The target, a nucleotidyltransferase domain-containing protein from the TACK group, has this sequence: MKEYYRTLLKELLKALKNRFKEKLYCMVIYGSVARDEAKPDSDIDILLVIEDLPKSRLERQKLFIEVEEKIRPFIDELWDKGIYIDFSPIILTPSEAQRLRPLYLDMVDDAVIIYEKNGFFTNILRRLKKKLKEMNARKVHVGKRWYWVLKEPYVPGEVIEVE

Our starting minibinder has this one: QNLSLSNQFVSFSAKDDDDKKEMMEYFAKRLGMSVEEAEELAEEYREEYDIDDFDDDYYIFYFDPNPGGSGSRSPVRFR

Backbone model:
């Protein structure tokens, strides 16, 4: 991860902690920024886990935008250097995050945990990695990308459970 | 080359437009269909899952090496 991402994300974490205090469970970076493969116009993919959120996805996004505005000067500084930062947040409650999600397949090997309470997300990813190992799931690489083969051979009509 | 995908359930994520194109062309070729047809198929598979299970750039396929058959879907359940 490039140093200017680390600096920006430290400021975002400060703003998140100021706004949510003890309700902030984790801040996790994934995708191209976490893999150090980002282009200057790449989104920063973020998973946030926060207690006591509204149910509405739109309202959660509004809460994030309010926090993002607290770090506007740092974003503008990068913009002036040709680095066009835009955040792509997924915002879950702790109970919502505990259910394993297909999204976590992109995180299990590459996620950068910026902050977590008491190993909250480390334990979730450990659970997923254990299940993938039990299933004999494997990655297949296509250039710089990969896909997961979760079941081979697969029998049509079979239910594959990742829990 | 197709032996490794025979009767597989496949999952990938691609956020970058170049990565999306590369992965979708790869799967379209192996499925014997156009990229547009592969995208439609991936969207059909996504309908079996909660919207919060994916971001917009996440794809799931059931890979059938004999594409002339009826399209049966097999759900993967994450819990």
């Amino acid at each position: 991860m490039k140093e200017y991402y680390r600096t920006l994300l430290k400021e975002l974490l400060k703003a998140l902690k100021n706004r949510f205090k003890e309700k902030l469970y984790c801040m996790v970076i994934y995708g191209s920024v976490a893999r150090d493969e980002a282009k200057p116009d790449s989104d920063i993919d973020i998973l946030l886990v926060i207690e006591d959120l509204p149910k509405s996805r739109l309202e959660r996004q509004k809460l994030f935008i309010e926090v993002e505005e607290k770090i506007r000067p740092f974003i503008d500084e990068l913009w002036d250097k040709g680095i066009y930062i835009d955040f792509s947040p997924i915002i879950l409650t702790p109970s919502e995050a505990q259910r394993l999600r297909p999204l976590y397949l992109d995180m299990v090997d590459d996620a950068v945990i910026i902050y977590e309470k008491n190993g909250f997300f480390t334990n979730i990813l450990r659970r997923l990695k254990k299940k993938l190992k039990e299933m004999n799931a494997r990655k297949v690489h296509v250039g710089k990308r990969w896909y997961w083969v979760l079941k081979e051979p697969y029998v049509p009509g079979e239910v594959i459970e990742v829990e | 080359q197709n032996l490794s995908l025979s009767n597989q359930f496949v999952s990938f994520s691609a956020k970058d437009d170049d990565d999306k194109k590369e992965m979708m062309e790869y799967f379209a070729k192996r499925l014997g269909m156009s990229v547009e047809e592969a995208e439609e198929l991936a969207e059909e598979y996504r309908e079996e899952y909660d919207i919060d299970d994916f971001d917009d750039d996440y794809y799931i396929f059931y890979f059938d090496p004999n594409p002339g058959g009826s399209g049966s879907r097999s759900p993967v359940r994450f819990r």

The binder's first strand pairs with the target strand around Trp148 and Leu150, and its first helix covers target Val142 and Tyr147. An acidic binder loop meets target Arg99, Arg101 and Pro102, while the binder's tail runs along target Ile160 to Val162. Every structure and binding effect we discuss is a computed estimate, untested by experiment. Each trial mutates the incumbent, the best binder so far.

## Trial 1: Position 26

Would you rate Y26A as positive, negative or null for predicted affinity? Null, most likely. Binder Tyr26, in the first helix, lies against target Val142 and Tyr147 and hydrogen-bonds to the latter. Alanine gives all that up, but binder Arg30 now bonds to Tyr147, perhaps compensating. We keep the starting design.

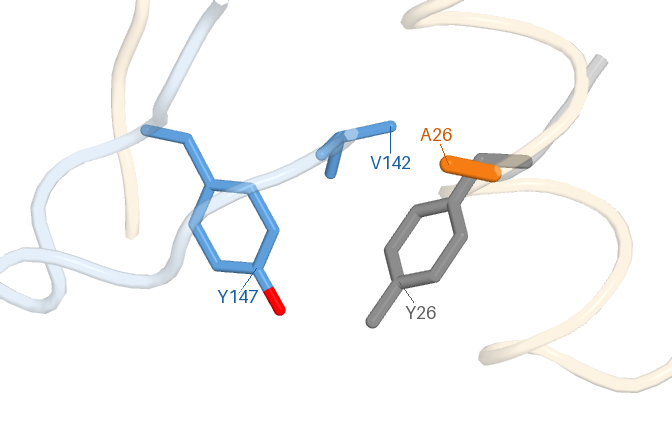
Y26A beside target Val142 and Tyr147, with the old side chain gray, the new one orange and target residues blue. Throughout, dashed lines are the polar contacts of just the one model drawn; the description keeps to bonds found in a majority of the models.

## Trial 2: Position 15

Does K15H weaken or strengthen the binder's grip? Neither; the modeled grip is essentially unchanged. The binder's loop residue Lys15 forms a salt bridge with target Asp45. Histidine instead touches target Gly31 and hydrogen-bonds to Asp45 and Asp106, apparently a fair exchange at this acidic patch. Lysine stays.

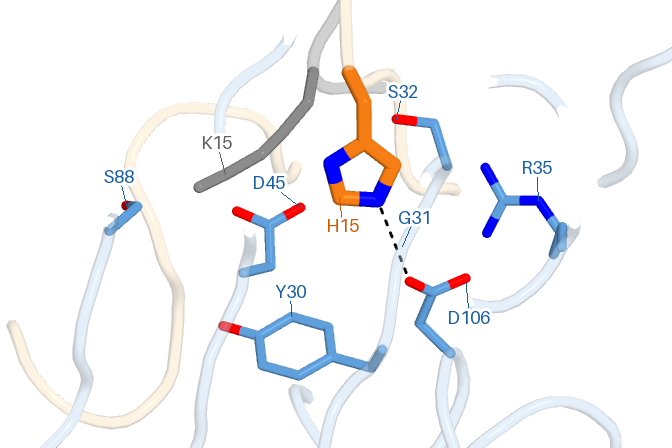
K15H near target Gly31, Asp45 and Asp106.

## Trial 3: Position 53

Following D53L, how does the binder compare with the incumbent? It is predicted to bind far worse. Asp53, in the binder's acidic loop, forms salt bridges with target Arg99 and Arg101, touches Pro102 and shares a backbone hydrogen bond with Leu103. Losing a negative charge beside two arginines plausibly hurts, but the variant cannot be placed reliably, so leucine's contacts are unknown. We retain aspartate.

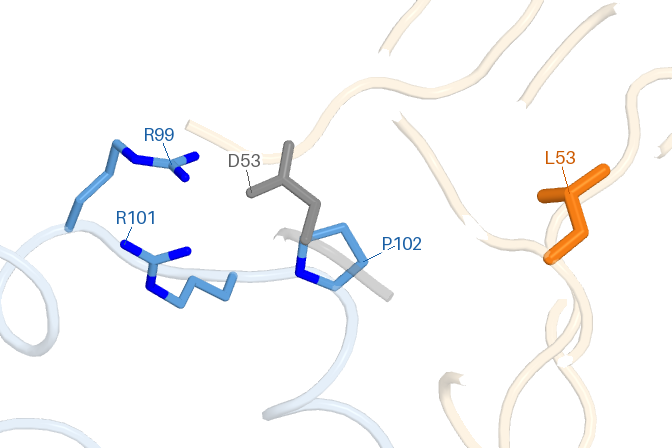
D53L overlaid on the earlier design's pose, with target Arg99, Arg101 and Pro102.

## Trial 4: Position 10

Is V10I positive, negative or null for affinity? Null, by prediction. Valine and isoleucine both rest against target Tyr147 from the binder's first strand. Both are branched residues suited to strands, and the extra carbon seems to add little. The incumbent stands.

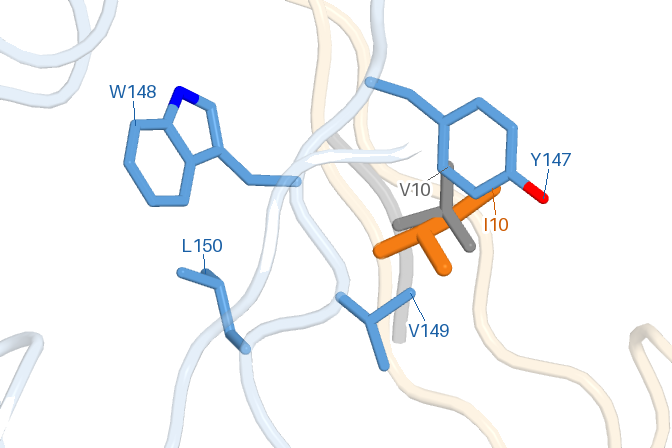
V10I alongside target Tyr147, Trp148, Val149 and Leu150.

## Trial 5: Position 51

Can you tell me whether I51F loosens or tightens the grip? It tightens it, in the model. The binder's loop isoleucine only grazes target Arg57, whereas phenylalanine settles against target Pro102. Aromatic rings sit well on proline, which may explain the gain, although nearby salt bridges also rearrange. I51F is carried forward.

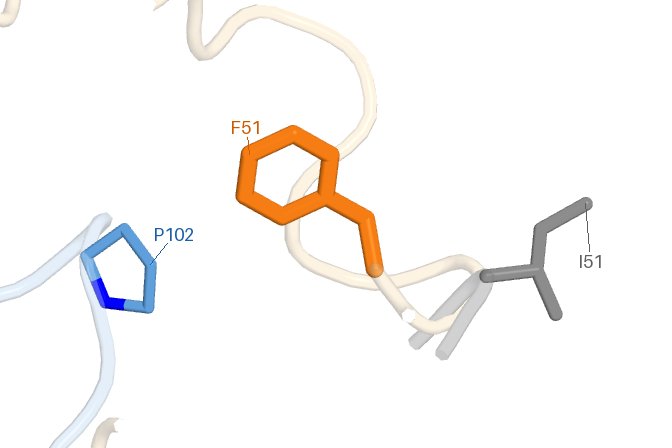
I51F at target Pro102, with the old binder laid onto the new pose.

## Trial 6: Position 26

With Y26V, how does binding compare with the incumbent's? It is computed to be worse. Valine keeps target Val142 but loses the packing and hydrogen bond with Tyr147, and binder Met23 loses contact with Val142. Since alanine is tolerated in the starting design, the missing ring is an insufficient explanation. Valine's poorer fit to a helix may matter. Tyrosine stays.

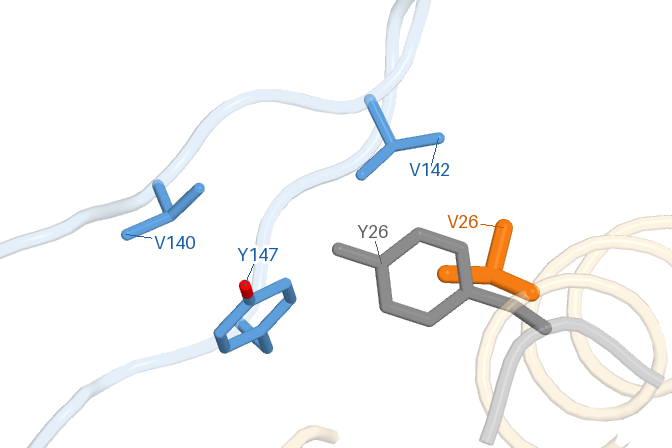
Y26V with target Val140, Val142 and Tyr147.

## Trial 7: Position 58

How would you rate Y58H for predicted affinity: positive, negative or null? Positive, most likely. Tyr58, on the binder's second strand, contacts target Pro102 and Leu105; histidine keeps only Pro102. A smaller polar ring may fit more comfortably, but no new contact accounts for the gain. Y58H joins the incumbent.

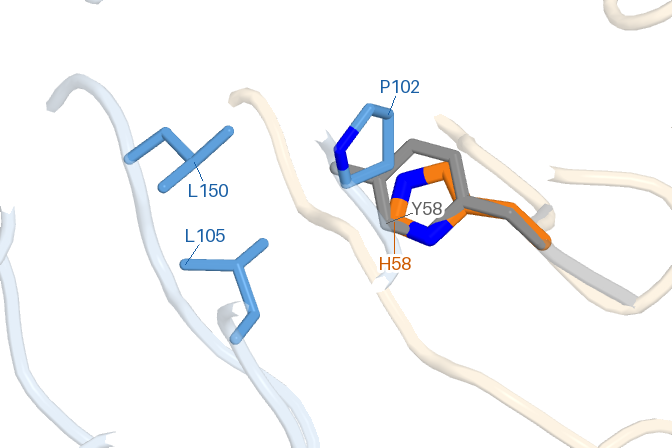
Y58H near target Pro102, Leu105 and Leu150.

## Trial 8: Position 54

Does F54Y weaken or strengthen the hold on the target? Neither; the predicted hold is about the same. Binder Phe54 now leans on target Leu92, and tyrosine reaches Arg57 and Ile90 too. However, its loop neighbors Asp53 and Asp56 lose their polar bonds to target Arg57, possibly canceling the benefit. We keep phenylalanine.

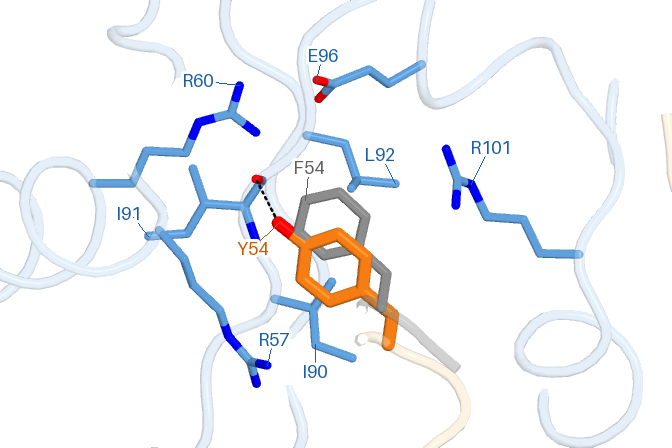
F54Y among target residues including Arg57, Ile90 and Leu92.

## Trial 9: Position 75

After P75Y, where does the binder stand against the incumbent? It is expected to bind better. Either residue in this binder loop makes a backbone hydrogen bond with target Ile160. Elsewhere, binder Leu5 gains contact with target Tyr147 and binder Glu22 pairs with target Arg145, while the helix loses some contact with Tyr147. Releasing proline's backbone constraint may let the binder settle differently. P75Y is adopted.

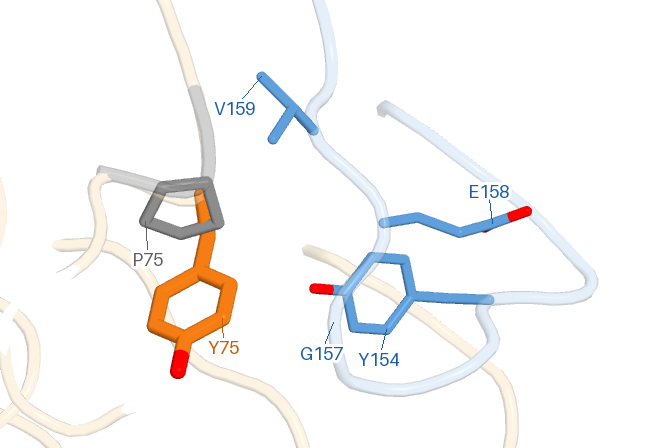
P75Y beside target Tyr154, Gly157, Glu158 and Val159.

## Trial 10: Positions 51 and 75

Positive, negative or null: what does F51I/Y75P do to predicted affinity? Strongly negative, most likely. Binder position 51 loses target Pro102, while the restored proline keeps the backbone bond to target Ile160 and touches Tyr154. The result agrees with the earlier gains at these positions, though we cannot divide the loss between them. Neither reversal is kept.

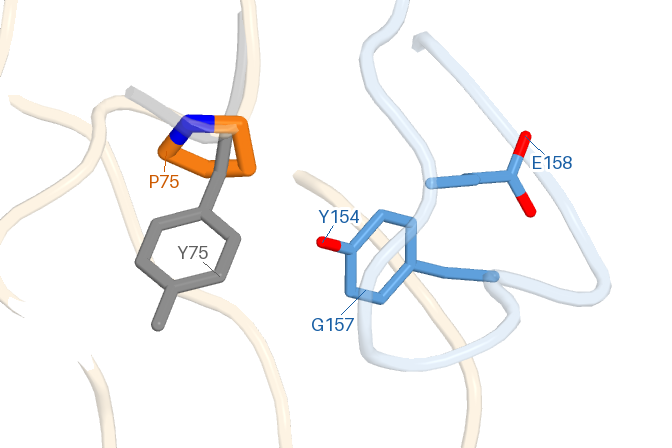
The Y75P mutation with target Tyr154, Gly157 and Glu158.

## Trial 11: Positions 62 and 65

Would Y62F/P65D strengthen or weaken the grip? It weakens the modeled grip greatly. In this binder loop, phenylalanine still lies against target Tyr154, as tyrosine does. Aspartate loses proline's faint contact with target Pro156, and binder Asp64 also leaves Pro156. The loop may be disturbed, but either mutation could be responsible. We discard both.

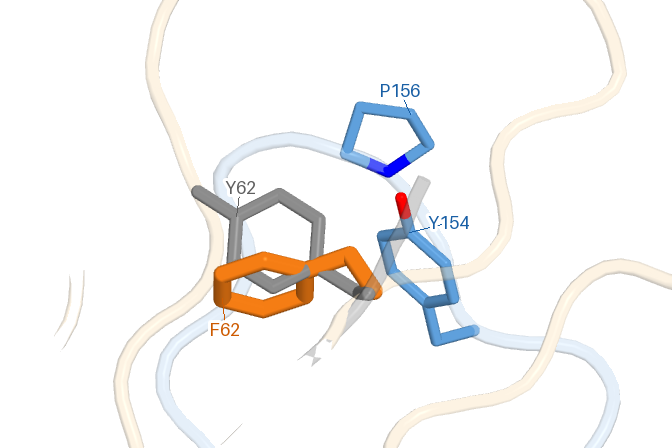
The Y62F mutation beside target Tyr154 and Pro156.

## Trial 12: Position 73

Following R73K, how does the binder measure up to the incumbent? It is predicted to bind worse. This binder loop arginine has no stable partner on the target, and lysine merely brushes target Gly157. Binder Glu22 loses its salt bridge to target Arg145, but other contacts form, leaving no clear explanation. The incumbent stands.

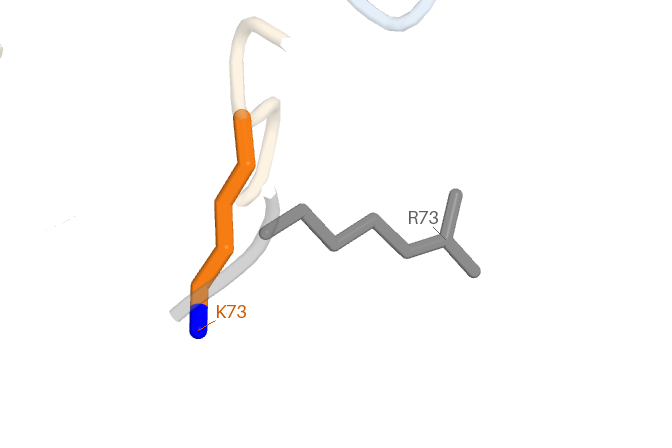
R73K with the old binder laid onto the new pose and no target residue near enough to draw.

## Trial 13: Position 11

Would you call S11L positive, negative or null for computed affinity? Null, most likely. On the binder's first strand, leucine preserves serine's backbone bond to target Trp148 and contact with Leu150, and also reaches Pro102 and Leu105. More hydrophobic contact, then, need not improve a prediction. Serine stays.

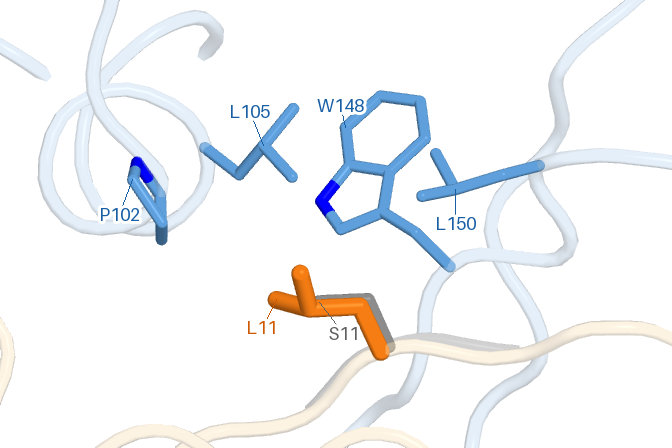
S11L with target Pro102, Leu105, Trp148 and Leu150.

## Trial 14: Positions 49 and 73

Does Y49A/R73K loosen or tighten the grip? It tightens the predicted grip. Tyr49, in the binder's second helix, only skims target Pro102, and neither new residue holds a target contact. Binder His58 gains a hydrogen bond to target Asp106. Because R73K alone fares worse on this same incumbent, Y49A appears to supply the benefit, at least alongside lysine, perhaps by giving neighbors room. Both mutations are carried forward.

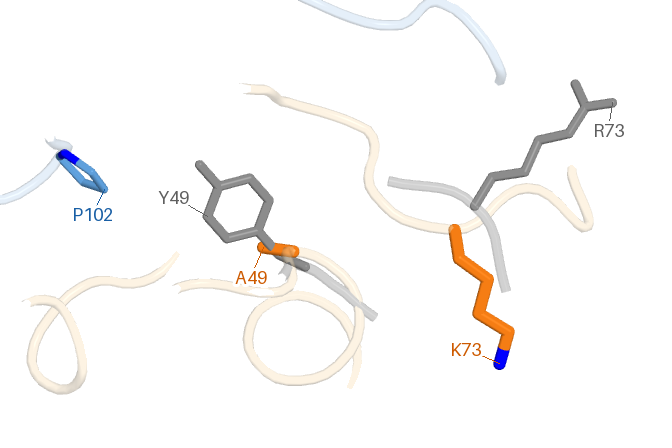
Y49A/R73K shown with target Pro102.

## Trial 15: Position 8

After Q8A, how does the binder compare with the incumbent? It is expected to bind far worse. Binder Gln8, just before the first strand, lies against target Val149 and Glu152 and hydrogen-bonds to the latter. Alanine retains only packing against Glu152, and binder Phe9 loses its packing on target Leu150. Glutamine's reach and amide may secure this end of the strand, and we keep it.

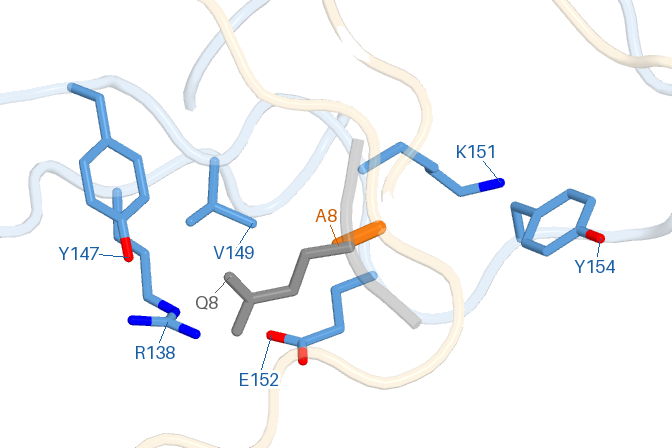
Q8A near target residues including Val149, Lys151 and Glu152.

## Trial 16: Position 62

Can you say whether Y62N weakens or strengthens the hold? It weakens it greatly, in the model. The binder's loop tyrosine rests on target Tyr154 and Pro156. Asparagine still touches Tyr154 and adds a hydrogen bond to it, but both it and binder Asp64 lose Pro156. That bond apparently cannot replace a broad ring. Tyrosine stays.

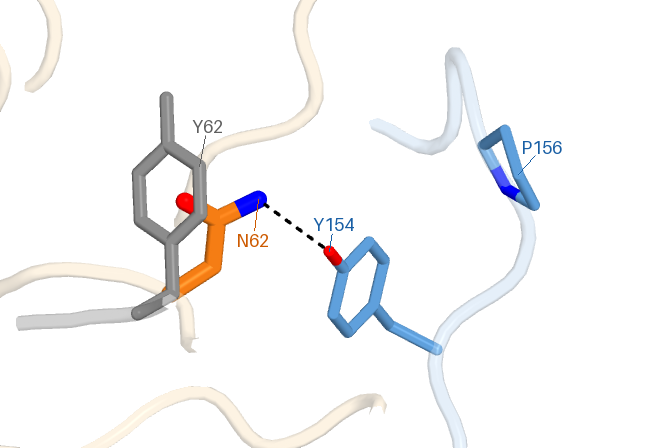
Y62N beside target Tyr154 and Pro156.

## What does this target want?

The best design carries Y49A/I51F/Y58H/R73K/P75Y and is predicted to bind far better than the start, with a confidently modeled interface. Its sequence is: QNLSLSNQFVSFSAKDDDDKKEMMEYFAKRLGMSVEEAEELAEEYREEADFDDFDDDHYIFYFDPNPGGSGSKSYVRFR

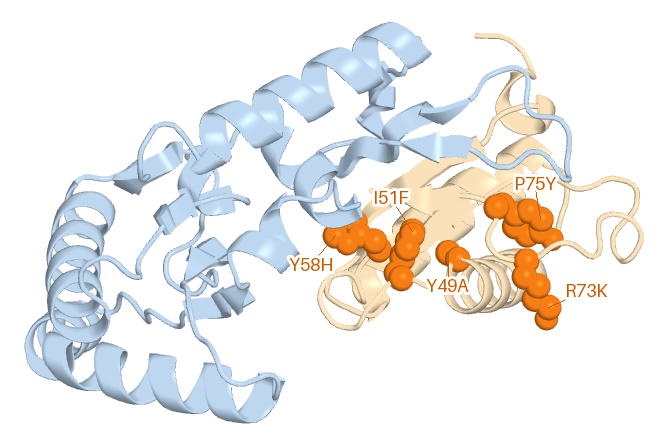
The final complex, with the target pale blue, the binder pale orange and the side chains changed by Y49A/I51F/Y58H/R73K/P75Y as orange spheres.

The predictions favor a binder that pairs its backbone with two target segments: binder Phe9 and Ser11 along target Trp148 to Lys151, and binder Tyr75, Arg77 and Arg79 along target Ile160 to Val162. Beside these, they favor a long polar side chain, Gln8, reaching target Glu152, and an aromatic one, Tyr62, against target Tyr154 and Pro156.

Around target Pro102, the favored design places the rings of binder Phe51, His58 and Phe78, while its acidic loop faces target Arg57, Arg99 and Arg101. Tyrosine is preferred to proline at binder position 75, and alanine to tyrosine at 49 when Lys73 is present.

The predictions argue against leucine at binder position 53, valine at 26, alanine at 8, asparagine at 62, the Y62F/P65D pair and R73K alone. The added bulk tried at positions 10, 11 and 54 brings no predicted advantage, even where it touches more of the target.